# Side-chain changes in a nanobody designed against a bacterial carbonic anhydrase

Target, a bacterial carbonic anhydrase: MEHLIEGYRVYREKRWPELRALHRSLAQRGQAPQTLVIACADSRVDPATIFNADPGELFVVRNVANLAPPFEEAPGFHGVSAAIEFAVTQLQVQTIVVMGHAQCGGVAAALDDHVRDPHSFLDAWIGLLDTAKERVIHLDGDRHSALEYESIRVTLENLATFPFIQKAMRERDLKLVGMHYGVADGSLELLDTETGDFNPVL

Starting nanobody: EVQLVESGGGLVQPGGSLRLSCTASGMLFILSSMGWYRQAPGNQRELAATIHPGGSTKYADSVKGRFTISRDKNTVYLQMNSLKPEDTAVYYCHLKSNLLTLGGNEYWGQGTQVTVSS

This is the structural model for those sequences.
Amino acid sequence: MEHLIEGYRVYREKRWPELRALHRSLAQRGQAPQTLVIACADSRVDPATIFNADPGELFVVRNVANLAPPFEEAPGFHGVSAAIEFAVTQLQVQTIVVMGHAQCGGVAAALDDHVRDPHSFLDAWIGLLDTAKERVIHLDGDRHSALEYESIRVTLENLATFPFIQKAMRERDLKLVGMHYGVADGSLELLDTETGDFNPVL
Amino acid sequence: EVQLVESGGGLVQPGGSLRLSCTASGMLFILSSMGWYRQAPGNQRELAATIHPGGSTKYADSVKGRFTISRDKNTVYLQMNSLKPEDTAVYYCHLKSNLLTLGGNEYWGQGTQVTVSS
């Protein structure tokens, strides 16, 4: 706890004076981010840090393995789907980014042949990777990397099953982006329409 | 390079039918709108039909009820029935992707001629 409070004191001293007017404006007018980022909860891949973003620029959803489930018509406590709906229908973001990353623990868990526990939230969640795993499990070489990339493609496919995303794509040109971040070297790659593969930004 | 390969054009009598097809190379077609534009001699290119992500369709008023657009993965089809001389044009396959990249997101085929005459 002491470490977190000290971090806050440094933020209050070094950053807050520069950000004060922006925060006052955001508090009065509300947020208007143009981008939803779906990223991993991994401590090494914070979107605000990676994209050098100020408060108000990004609407961020983080979970294990940067996943979105397909659209489900039955209501329930769907935290990821509710955040996506809010971003698309209320905030009217112009872009949805799915950012996966190298050395993902959720990908490793999906490749592990352990016996699944039906009472495990983690095992059930990782089951969203089953489709992606089937596409890559027979490849020679680095299956872990292959599943990292395929998980981004499957998450983009799942997003396309949401009726309000389909409407936004049709009516207001909502864009989707697939990204992969290299934890070890800080590299960033984009999913390319023409090749179906990821290409470096730099 | 994304390639759009059209087929199915030709010469047909008024009242006849043709079926156009267009196959796209590339990935994530579920995030793309695909369709057909047409251009008669001396005219501007105009939308004939499009199918959007999720399956919704849009037709030009001049072809409603006669043309049907459908899609199977990366291939889009245009069934053209009750053809009229006014439908004579070059038909261009069109793809527009909602996947944002560093490259382009809109692509055109080379066109296929449809001629309706007695």

The site spanned a helical surface, target R153 to R170, and neighboring strands and loops, target D173 to G178 and L190 to P200. In the starting binder, CDR1 lay across helix and strand, CDR2 met target M169 and R170, and CDR3 made backbone hydrogen bonds with target L176.

All structures and binding outcomes described here were computed, not measured. Numbering is sequential along each chain rather than by an antibody scheme, and every residue numbered above 118 belongs to the target. Each mutant was built on and compared with the working design, the best sequence up to that point.

## 1. I30→S/G103→S

With I30→S/G103→S, binding was expected to increase relative to the starting nanobody. In CDR1, serine gave up most of the packing that I30 had made against target E157 and A160. In CDR3, S103 formed a hydrogen bond to target D192, where glycine had made no lasting contact, and binder L28 also reached target R153. Small hydroxyl groups may have suited these acidic surroundings, although neither change was tested alone. Both were carried forward.

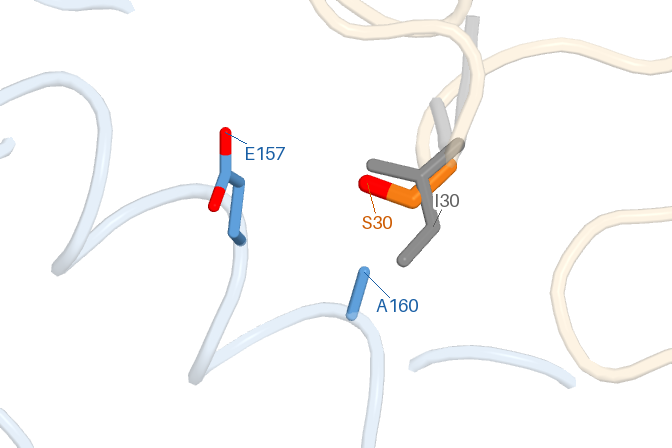
I30→S beside target E157 and A160, with the old side chain in gray, the new one in orange and target residues in blue. Each close-up shows one of several predicted models, with close polar atoms joined by dashes; the text counts only contacts that most of the models share.

## 2. P53→V

The sequence containing P53→V was predicted to bind about as tightly as the working design. Proline and valine both rested against target M169, suggesting that either small nonpolar residue suited this CDR2 position. Contacts shifted elsewhere, with binder L31 moving from target M169 to L156, but brought no net benefit. The change was not kept.

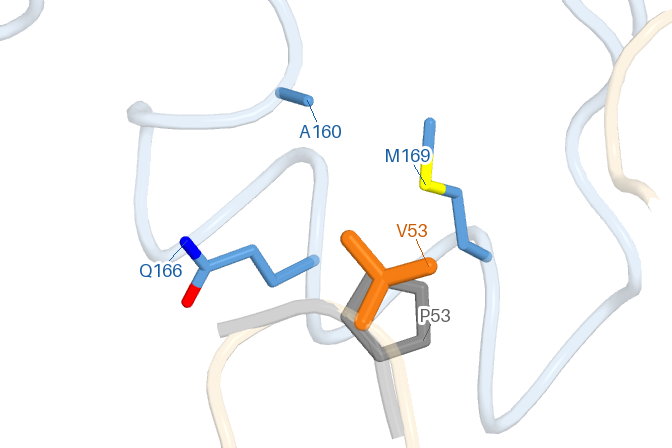
P53→V with target A160, Q166 and M169.

## 3. L100→D/S103→Y

Following L100→D/S103→Y, modelled binding was worse. D100 kept the backbone hydrogen bond to target L176 and the contact with K175, but no longer reached V177. Y103 lay against target D192 without serine's hydrogen bond, and binder S97 lost its backbone bond to target K175. Any of these losses could have contributed, and both changes were discarded.

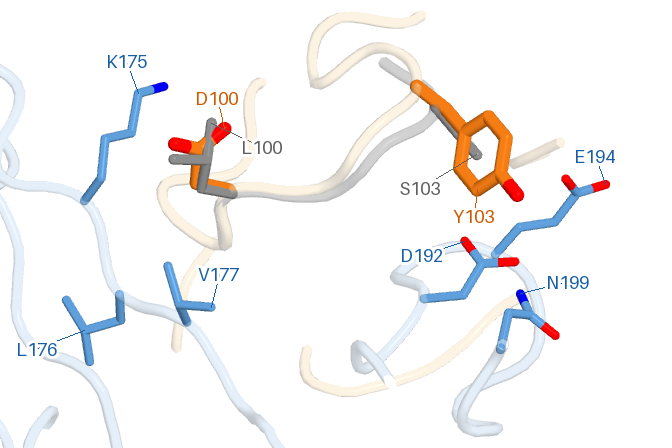
L100→D/S103→Y with target K175, L176, V177 and D192.

## 4. S30→A/G54→D/L99→I

When S30→A/G54→D/L99→I was applied, binding was predicted to weaken greatly. The mutant could not be placed reliably on the target, so no new contacts were available to explain the result. Beforehand, binder L99 had packed against target L191 and T193, while S30 and G54 only grazed the helical surface. Branching closer to the backbone at 99 or the loss of glycine at 54 might have disturbed the fit. The working design was retained.

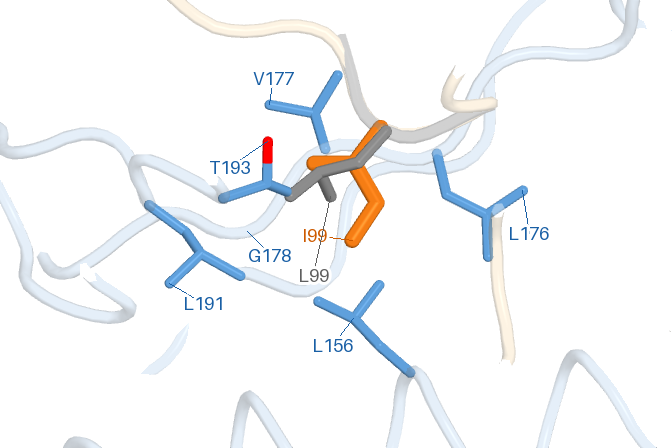
L99→I with target L176, L191 and T193.

## 5. L28→F

For L28→F, the prediction was better binding. Leucine had contacted target R153, E157 and L191; phenylalanine kept these, added L156 and took over from binder M27 a backbone hydrogen bond with target T193. Binder S30 also settled against target E157. The larger ring probably filled the space between helix and strand more completely. This single change entered the working design.

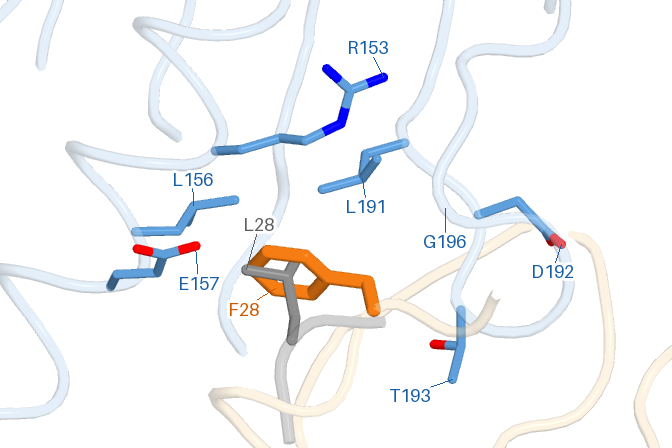
L28→F among target R153, L156, E157, L191 and T193.

## 6. G54→P

The interface after G54→P was computed to be far less stable. Proline pressed against target Q166, which glycine had only brushed, while neighboring binder P53 lost its contact with target M169. Consecutive prolines strongly restrict a backbone, so CDR2 may have lost a conformation that glycine allowed. G54 was retained.

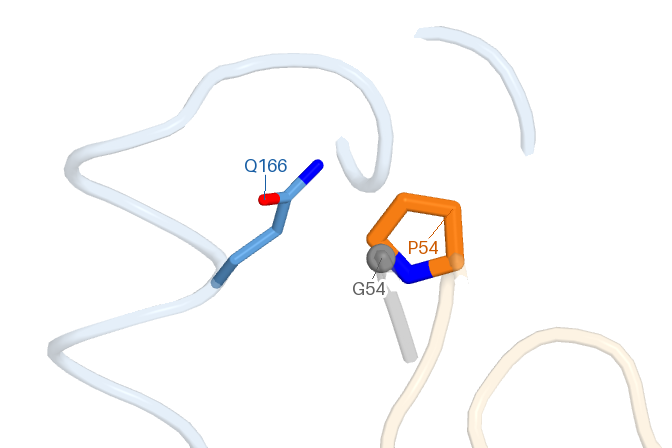
G54→P beside target Q166.

## 7. L100→E

With L100→E, binding was expected to stay about level with the working design. Like aspartate earlier, glutamate preserved the contact with target K175 and the backbone bond to L176 while losing V177. Packing against V177 therefore seemed dispensable, and the decline in mutant 3 may have come from Y103 or from aspartate's shorter side chain. Leucine stayed in place.

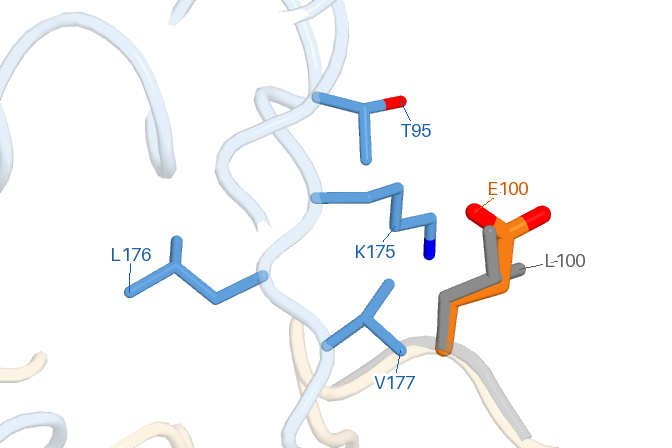
L100→E with target K175, L176 and V177.

## 8. F29→L

The sequence containing F29→L was predicted to bind more loosely. Neither residue made lasting contact with the target, and binder S103 even gained a contact with target E194, so the contacts did not explain the decline. The aromatic ring may have supported the shape of CDR1 from within. F29 was kept.

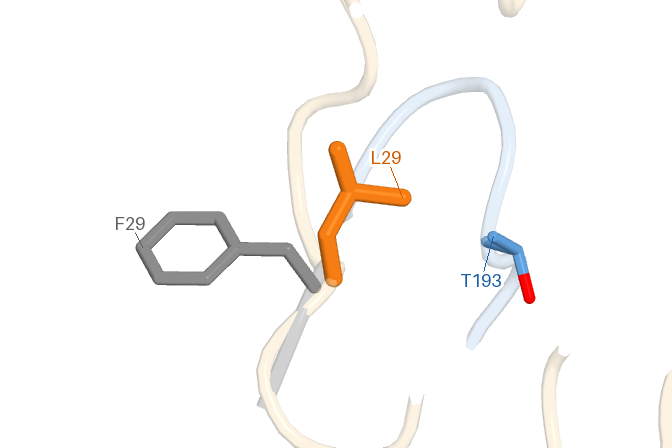
F29→L with target T193.

## 9. F28→S/S30→R

Following F28→S/S30→R, modelled binding was far worse. S28 lost the ring's packing against target R153, L156 and L191, along with the backbone bond to T193, and only skimmed E157. R30 lay against target E157, as serine had, without forming a salt bridge. Removal of the ring was the likelier cause, although the changes were not separated. Neither was adopted.

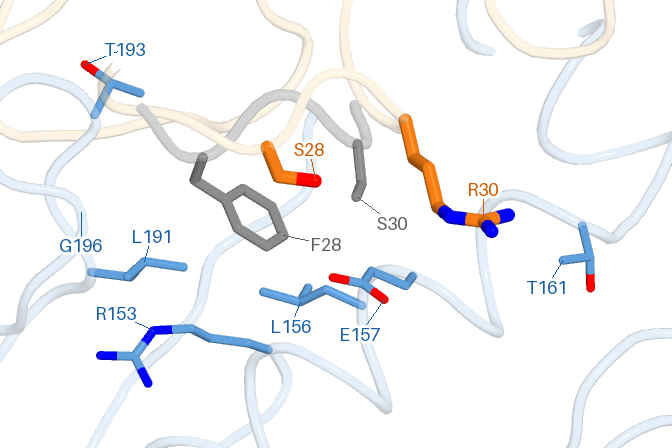
F28→S/S30→R with target R153, L156, E157 and L191.

## 10. P53→V/S56→D/T101→S

When P53→V/S56→D/T101→S was applied, binding was predicted to strengthen. D56 formed a salt bridge with target R170, which serine had scarcely reached in the working design. S101 stayed against target D192 and added hydrogen bonds to the backbone and side chain of T193, while binder S30 gained one to target E157. V53 remained on target M169.

Because P53→V alone had made little difference earlier, the complementary charge at 56, the less hindered hydroxyl at 101, or both probably supplied the gain. All three changes were carried forward.

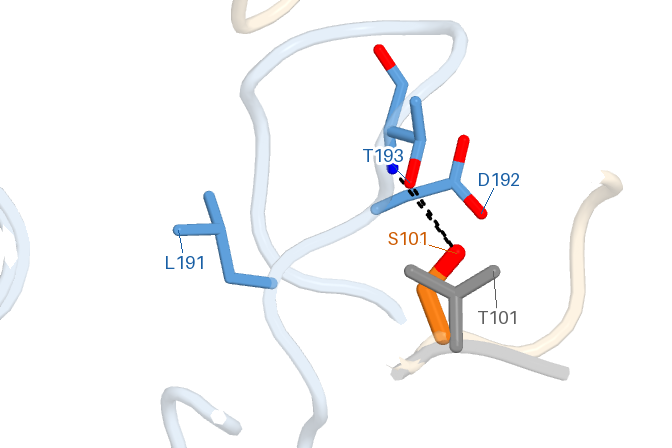
T101→S beside target L191, D192 and T193.

## 11. F28→L/K96→R/N105→T

For F28→L/K96→R/N105→T, the prediction was worse binding. L28 kept target L191 but lost R153 and the backbone bond to T193, and binder S30 detached from target E157. R96 formed a salt bridge with target D173 but brought its positive charge close to K175, while position 105 remained peripheral. The result agreed with the earlier preference for phenylalanine at 28, though repulsion may also have contributed. The mutant was set aside.

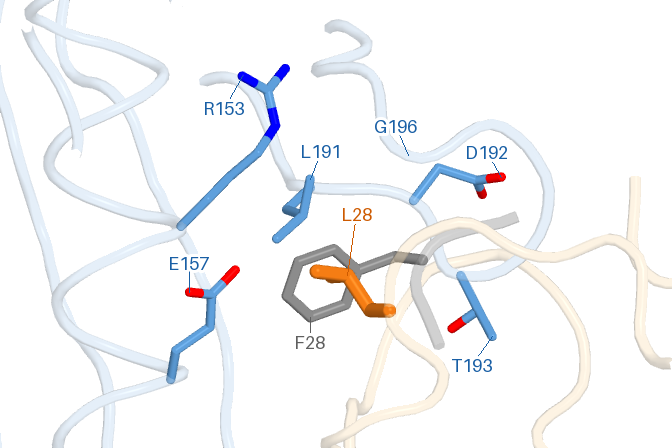
F28→L with target R153, E157, L191 and T193.

## 12. M27→Q/L99→R/L102→V

The interface after M27→Q/L99→R/L102→V was computed to be much less stable. R99 left target L191 and formed a salt bridge with E194, and the shorter V102 no longer reached target L190. Q27 exchanged packing against target T193 and E194 for a backbone bond to E194. The new polar contacts apparently could not replace the lost hydrophobic packing, and the working design stood.

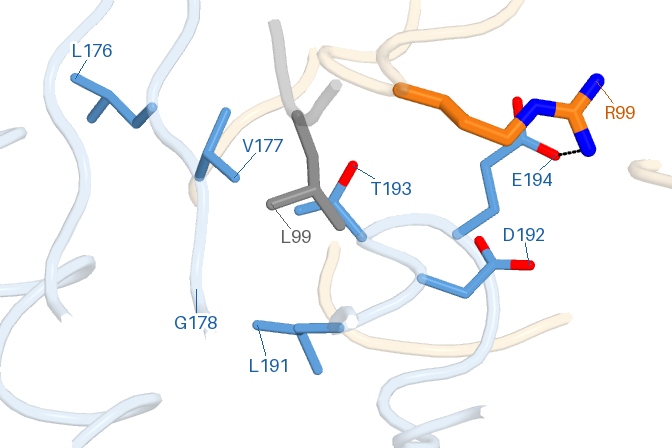
L99→R with target L176, L191, T193 and E194.

## 13. F28→D/S101→V/L102→W

With F28→D/S101→V/L102→W, binding was expected to decrease sharply. The modelled complex was too uncertain for its contacts to be read. On chemical grounds, D28 put a charge where the ring had met target L191, V101 removed a hydroxyl beside target T193, and W102 added bulk near target L190. Any of these could have been harmful, and none was kept.

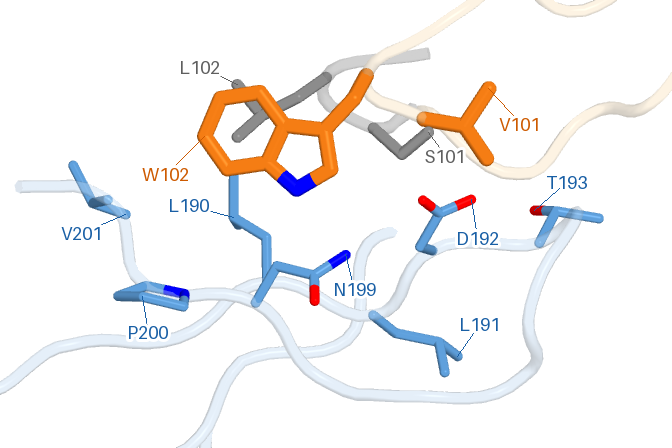
S101→V/L102→W with target L190, D192, T193 and N199.

## 14. G26→H/L99→T/L102→F

The sequence containing G26→H/L99→T/L102→F was predicted to bind far more loosely. T99 lost target L191 and hydrogen-bonded to the backbone of L176, while binder L100 lost its own backbone bond to that residue. F102 kept target L190 and added N199, and H26 only brushed the target loop from T193 to G196. A polar residue at 99 may have upset the pairing of CDR3 with the target strand, but this change was not isolated. The mutant was discarded.

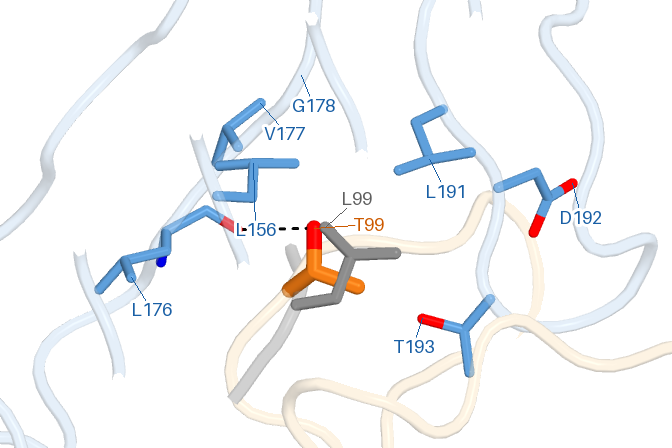
L99→T with target L176, V177, L191 and T193.

## 15. N98→Q/L100→E

Following N98→Q/L100→E, the target was predicted to be bound about as well as by the working design. Q98 traded asparagine's hydrogen bonds to the backbone of target M169 and L174 for one to D173, and binder K96 gained a salt bridge with D173. E100 again lost target V177. Both changed positions kept their backbone bonds to target L176, which may explain the tolerance. The working design was left unchanged.

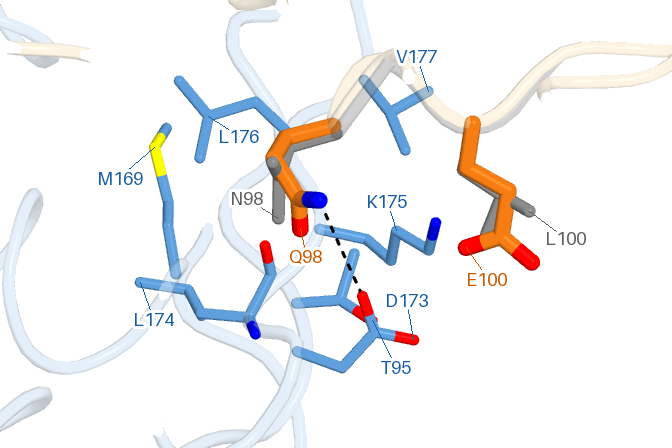
N98→Q/L100→E with target M169, D173, L174, K175 and L176.

## The final design and what the target favored

The best design was mutant 10, which carried L28→F/I30→S/P53→V/S56→D/T101→S/G103→S. It was predicted to bind far better than the starting nanobody, and its interface was modelled with confidence.

Final sequence: EVQLVESGGGLVQPGGSLRLSCTASGMFFSLSSMGWYRQAPGNQRELAATIHVGGDTKYADSVKGRFTISRDKNTVYLQMNSLKPEDTAVYYCHLKSNLLSLSGNEYWGQGTQVTVSS

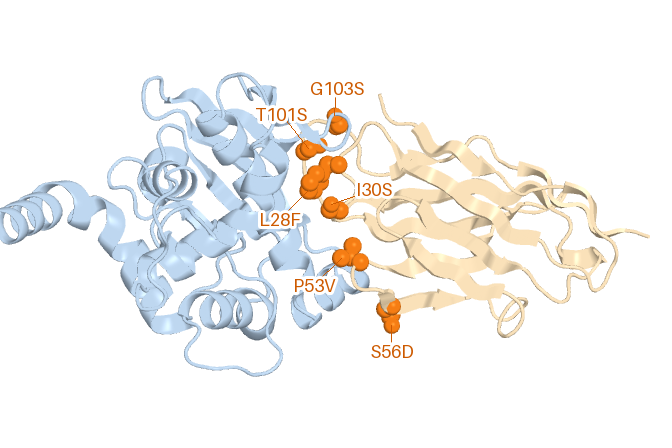
The final complex, with the target in pale blue, the binder in pale orange and side chains that differ from the start as orange spheres.

The predictions favored a hydrophobic center with polar contacts around it. The clearest preference was for an aromatic ring at binder position 28, against target R153 and L191. Binder L31, L99 and L102 completed the nonpolar contacts, and the backbone at 98 and 100 paired with target L176. Around this center, the favored combinations placed serines at binder 30, 101 and 103, facing target E157, T193 and D192 respectively, and aspartate at 56, facing target R170. Binder position 53 accepted proline or valine, and 100 accepted leucine or glutamate.

The predictions argued against proline in place of binder G54 and leucine in place of F29, even though the original residues made little or no contact with the target. Small or charged residues at 28 and replacements of L99 or L102 were also disfavored, although that evidence came only from combined changes. New salt bridges did not rescue mutants that gave up central packing.